# Antibody variants against subunit IIB of a PTS galactitol transporter

An isoleucine flanked by two glycines, in a short loop between helices, marks the antibody site on PTS galactitol transporter subunit IIB from the Terrabacteria group. The binder is an Fv, a pair of heavy and light variable domains. Every structure and every effect on binding described here is computed, not measured.

Target sequence: MKTIIVACGGGIATSATTATKINGRLDDMGLSGKAKAEAVDIKSLDMFMNTADLYVSVTPMARGQQEYPIPTVSGIPFLTGIGADQAMQQIVELLKLK

Starting Fv: VH: QVQLQESGPGLVKPSETLSLTCTVSGFPVDKYLWHWVRQAPGKGLEWLGVIAPGGITKYNTPFTSRLTISVDTSKNQFSLKLSSVTAADTAVYYCARQEEGLIEHWGQGTLVTVSS VL: EIVLTQSPDFQSVTPKEKVTITCRASQSVGKDLHWYQQKPDQSPKLLIKHASELASGIPSRFSGSGSGTDFTLTINSLEAEDAATYYCQQNYSGQVTFGQGTKLEIK

Antibody residues carry H: or L: for the heavy or light chain and are numbered sequentially along each; target residues have no prefix. At the start, the heavy chain rests against Ile76, Thr80 and the loop's Ile82, while CDR-L3 runs past Ile82, Gly83, Asp85 and Gln86. Each mutant is made from and compared with the current lead, initially this Fv.

## Leucine in place of L:Tyr92

L:Tyr92, in CDR-L3, lies against Asp85 and Gln86 and shares a backbone hydrogen bond with Gln86. Leucine here is predicted to weaken binding greatly. The Fv cannot be placed reliably, which suggests that a branched side chain substitutes poorly for the flat ring.

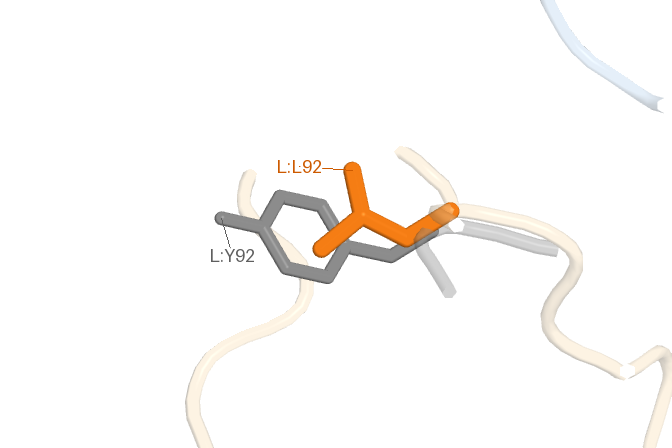
Leucine (orange) in place of L:Tyr92 (gray), with the old binder overlaid on the new pose and no target residue (blue in other close-ups) near enough to draw. Here and below, any dashes link polar atoms that lie close in one sampled model; the text counts only contacts that most of the models share.

## Arginine in place of L:Tyr92

Arginine exchanges the ring on Asp85 and Gln86 for a flexible, positively charged chain. Predicted affinity falls steeply, and no dependable pose emerges. A charge complementary to Asp85 is apparently not enough.

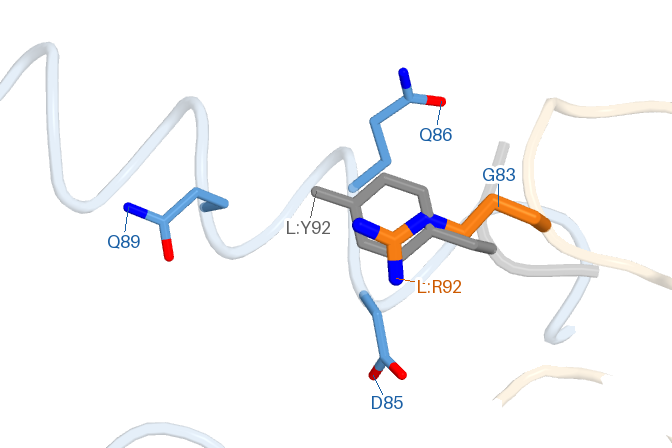
Arginine in place of L:Tyr92, with Gly83, Asp85, Gln86 and Gln89.

## Glutamine in place of L:Tyr92

Glutamine offers a neutral amide where the tyrosine covers Asp85 and Gln86. Modelled binding is far weaker, and the docking is uncertain. Polarity alone does not seem to be what tyrosine supplies.

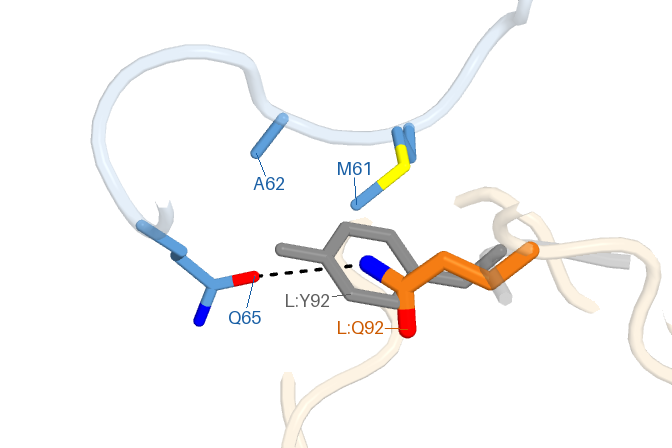
Glutamine in place of L:Tyr92, the old binder overlaid on the new pose, with Met61, Ala62 and Gln65.

## Glutamine in place of L:Ser93

Next along CDR-L3, L:Ser93 hydrogen-bonds to Gly83, backbone to backbone. Glutamine brings a large fall in predicted affinity. There is no trustworthy complex to inspect, but a longer side chain may disturb this close approach of main chains.

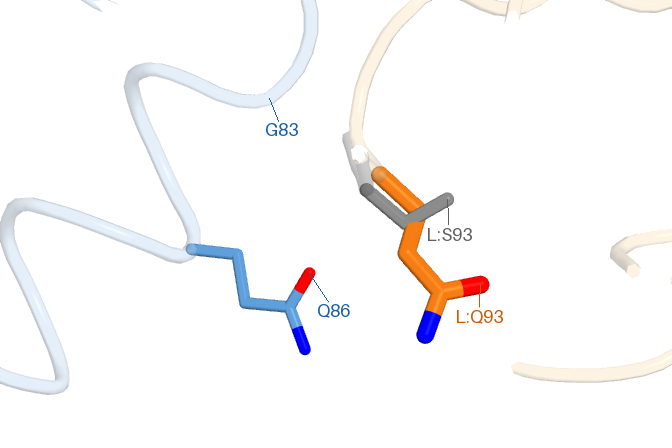
Glutamine in place of L:Ser93, with Gly83 and Gln86.

## Phenylalanine in place of H:Leu33

H:Leu33, in CDR-H1, leans on Thr80. Phenylalanine is expected to weaken binding severely. The pose is unresolved, so crowding by the rigid ring is only a plausible explanation.

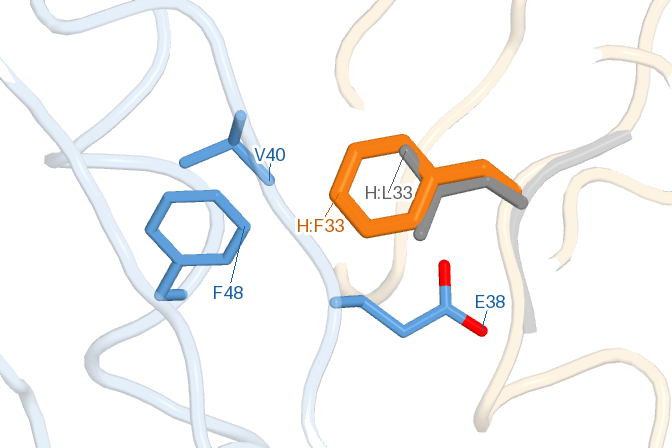
Phenylalanine in place of H:Leu33, the old binder overlaid on the new pose, with Glu38, Val40 and Phe48.

## Serine in place of H:Lys58

H:Lys58, in CDR-H2, makes no consistent contact with the target. With serine, predicted affinity rises sharply, and this mutant becomes the current lead. The serine just grazes Ile76, framework H:Trp47 loses its packing against Ile82, and L:Tyr92 now shows a hydrogen bond to Gln89. These contacts hardly explain so large a gain; possibly a long, charged lysine is unwelcome near hydrophobic Ile76.

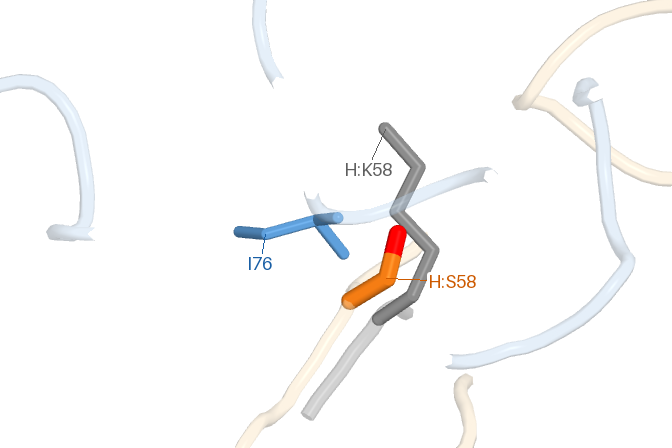
Serine in place of H:Lys58, with Ile76.

## Tyrosine in place of L:Asp32, arginine in place of L:Tyr92

L:Asp32, in CDR-L1, touches Asp85 despite their like charges, while L:Tyr92 engages Asp85, Gln86 and Gln89. Together the replacements are predicted to weaken binding greatly. Yet L:Tyr32 sits against Asp85, and L:Arg92 keeps the packing and backbone bond, losing the Gln89 bond but forming a salt bridge with Asp85. Losing the ring at L:92 may outweigh the improved charge pairing, though neither replacement is isolated here.

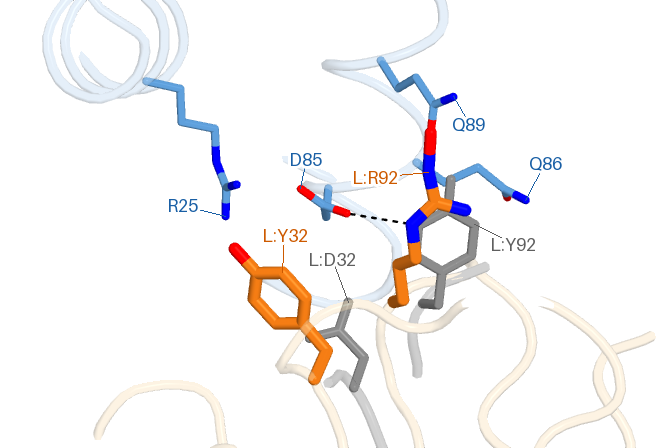
Tyrosine in place of L:Asp32 and arginine in place of L:Tyr92, with Arg25, Asp85, Gln86 and Gln89.

## Leucine in place of L:Tyr92, alongside H:Ser58

Leucine again replaces the ring on Asp85 and Gln86, now also removing the hydrogen bond to Gln89. Computed affinity drops far below that of the current lead, with no reliable pose. Hydrophobicity alone seems insufficient in either background.

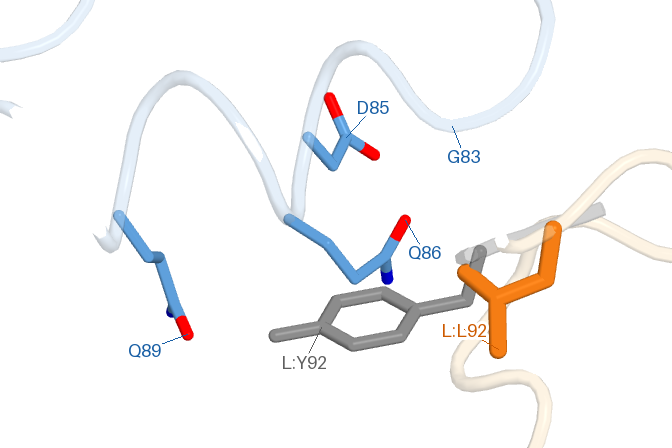
Leucine in place of L:Tyr92, with Gly83, Asp85, Gln86 and Gln89.

## Histidine in place of L:Gly94

L:Gly94, in CDR-L3, only brushes Ile82, Gly83 and Gln86. Histidine leaves predicted affinity about level and is not kept. It skims the same residues, so its ring apparently finds nothing to grip.

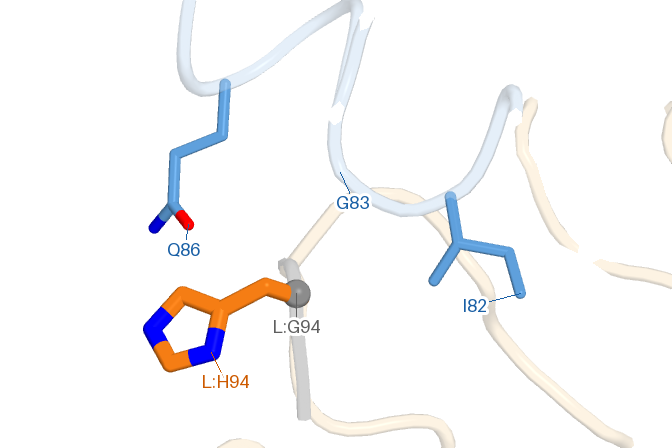
Histidine in place of L:Gly94, with Ile82, Gly83 and Gln86.

## Histidine in place of L:Gln27, asparagine in place of L:Tyr92

L:Gln27, in CDR-L1, scarcely reaches Gln86, whereas L:Tyr92 contacts Asp85, Gln86 and Gln89. The double mutant is predicted to bind much more weakly, and its position is uncertain. Earlier mutants make the missing ring the likelier cause, but the histidine may contribute.

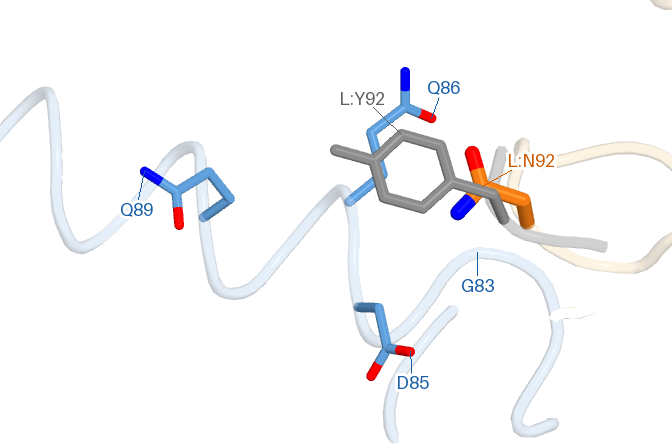
Asparagine in place of L:Tyr92, with Gly83, Asp85, Gln86 and Gln89.

## Lysine in place of L:Tyr92

Lysine puts a flexible amine where tyrosine meets Asp85, Gln86 and Gln89. Predicted affinity plunges, leaving no convincing complex. As with arginine, positive charge seems a poor trade for an aromatic face.

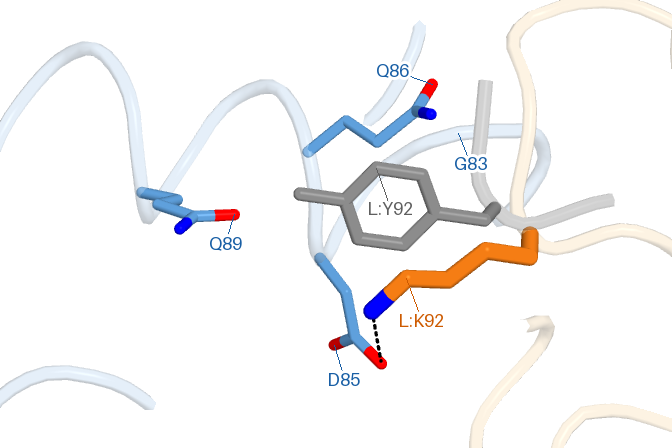
Lysine in place of L:Tyr92, with Gly83, Asp85, Gln86 and Gln89.

## Leucine in place of L:Ser93

Leucine adds nonpolar bulk where the serine's backbone bonds to Gly83. This is predicted to weaken binding. The bond survives, the leucine meets Gln86, and H:Trp47 regains Ile82, so the contacts do not explain the loss. Taken with glutamine, it suggests that this position prefers a small residue.

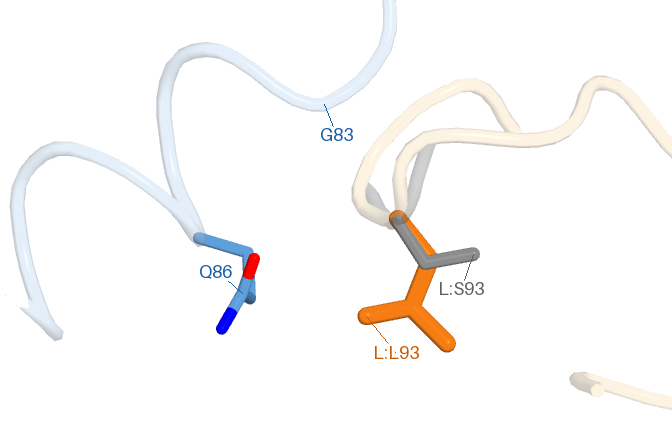
Leucine in place of L:Ser93, with Gly83 and Gln86.

## Asparagine in place of L:Asp32, phenylalanine in place of L:Tyr92

These replacements remove the negative charge beside Asp85 and the hydroxyl of the tyrosine that bonds to Gln89. Predicted binding is essentially unchanged, and the current lead stays. L:Asn32 hydrogen-bonds to Asp85; L:Phe92 still covers Asp85 and Gln86 but makes neither of the tyrosine's hydrogen bonds. The ring may be what counts, although gains and losses could be cancelling.

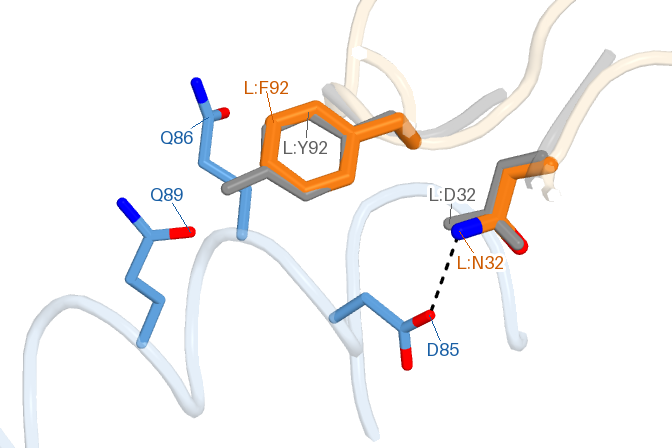
Asparagine in place of L:Asp32 and phenylalanine in place of L:Tyr92, with Asp85, Gln86 and Gln89.

## Isoleucine in place of L:Gly94

Isoleucine puts a branched side chain where glycine lightly touches Ile82, Gly83 and Gln86. Computed affinity hardly moves, so glycine is retained. The isoleucine reaches Pro77, but L:Ser93 loses its bond to Gly83, perhaps an even exchange.

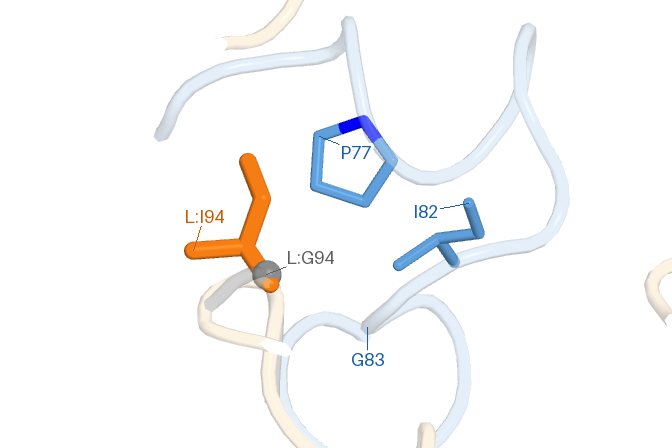
Isoleucine in place of L:Gly94, with Pro77, Ile82 and Gly83.

## Alanine in place of L:Gly94

Alanine adds just a methyl group at the same glancing contact with Ile82, Gly83 and Gln86. It is predicted to strengthen binding and joins H:Ser58 in the current lead. Its own contacts stay faint, while L:Ser93 loses its Gly83 bond and L:Val96 its packing against Ile82. The contacts do not account for the gain; alanine may stiffen the loop without the bulk of histidine or isoleucine.

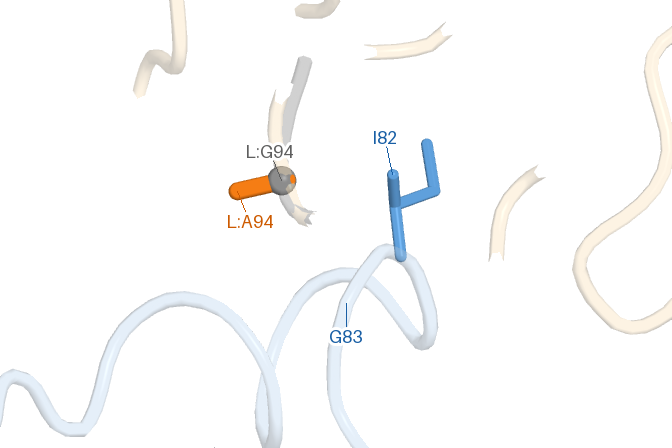
Alanine in place of L:Gly94, with Ile82 and Gly83.

## Isoleucine in place of H:Ala52, methionine in place of L:Tyr92

H:Ala52, in CDR-H2, grazes Thr80. L:Tyr92 holds Asp85 and Gln86, though it no longer bonds to Gln89. With both replaced, predicted affinity falls. H:Ile52 packs against Leu79 and Thr80, and methionine preserves the tyrosine's contacts, but H:Val50 comes away from Ile82. Either the added heavy-chain bulk or the lost ring could be responsible.

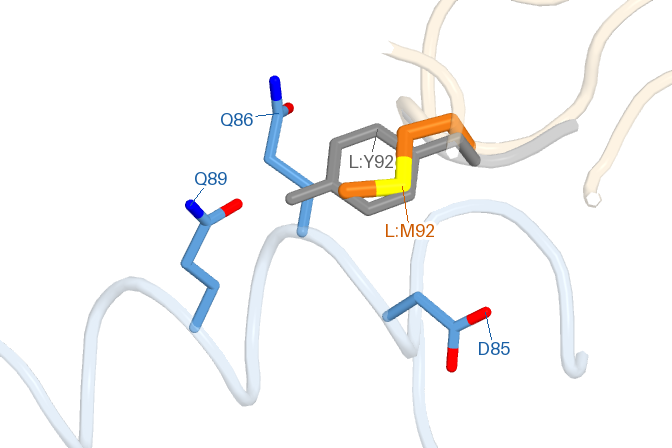
Methionine in place of L:Tyr92, with Asp85, Gln86 and Gln89.

## Threonine in place of H:Leu33, phenylalanine in place of L:Tyr92

The leucine rests on Thr80, and the tyrosine on Asp85 and Gln86. Predicted affinity rises, and both replacements are kept. Phenylalanine maintains the packing and the backbone bond to Gln86. H:Thr33 only skims Thr80, but H:Val50 leaves Ile82 and settles against Thr80, which H:Ala52 now also presses on, while H:His35 meets Ile82. The smaller threonine may let its neighbours close in, though neither replacement can be credited alone.

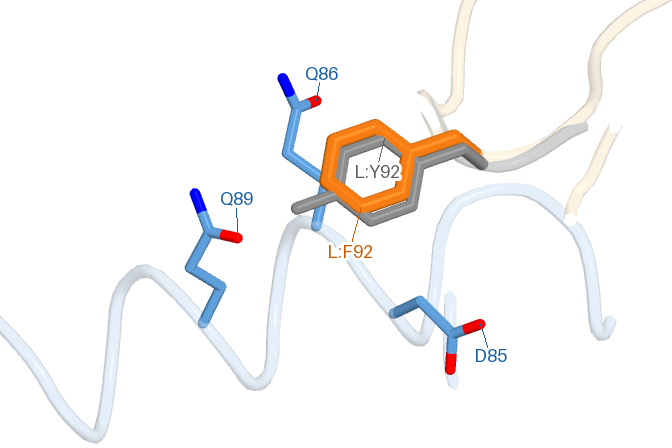
Phenylalanine in place of L:Tyr92, with Asp85, Gln86 and Gln89.

## The Fv with H:Thr33, H:Ser58, L:Phe92 and L:Ala94

This mutant ranks highest in the series and is predicted to bind far more strongly than the starting Fv, with a confidently modelled interface.

Its sequence: VH: QVQLQESGPGLVKPSETLSLTCTVSGFPVDKYTWHWVRQAPGKGLEWLGVIAPGGITSYNTPFTSRLTISVDTSKNQFSLKLSSVTAADTAVYYCARQEEGLIEHWGQGTLVTVSS VL: EIVLTQSPDFQSVTPKEKVTITCRASQSVGKDLHWYQQKPDQSPKLLIKHASELASGIPSRFSGSGSGTDFTLTINSLEAEDAATYYCQQNFSAQVTFGQGTKLEIK

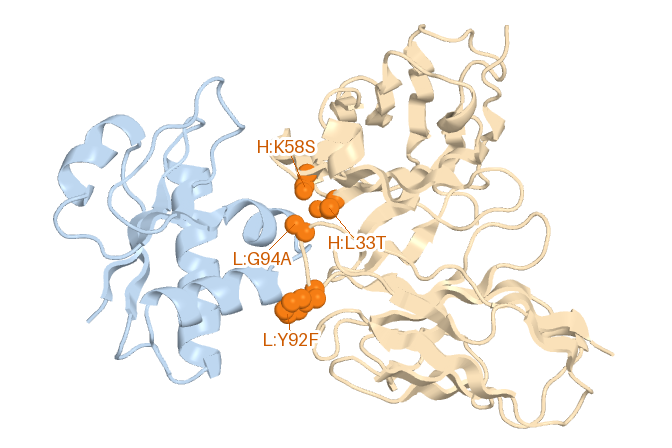
The whole complex, target pale blue and Fv pale orange, with side chains that differ from the start as orange spheres.

The predictions favor a binder that holds this target by its backbone, with hydrogen bonds from H:Gln98 to Thr80 and from the main chains of L:Asn91 and L:Phe92 to Gly83 and Gln86. Packing surrounds these bonds: H:His35 on Ile82, compact H:Val50 and H:Ala52 on Thr80, and hydrophobic H:Ile56 on Ile76 and Leu79.

They also favor phenylalanine or tyrosine at L:92, lying across Asp85 and Gln86, and small side chains elsewhere: serine at H:58 and L:93, alanine at L:94 and, at least together with L:Phe92, threonine at H:33. They argue against a nonaromatic residue at L:92, added bulk at L:93, phenylalanine at H:33 and lysine at H:58. Matching the charge of Asp85 looks tempting, but no mutant that adds a positive charge at L:92 or neutralizes L:Asp32 improves predicted affinity.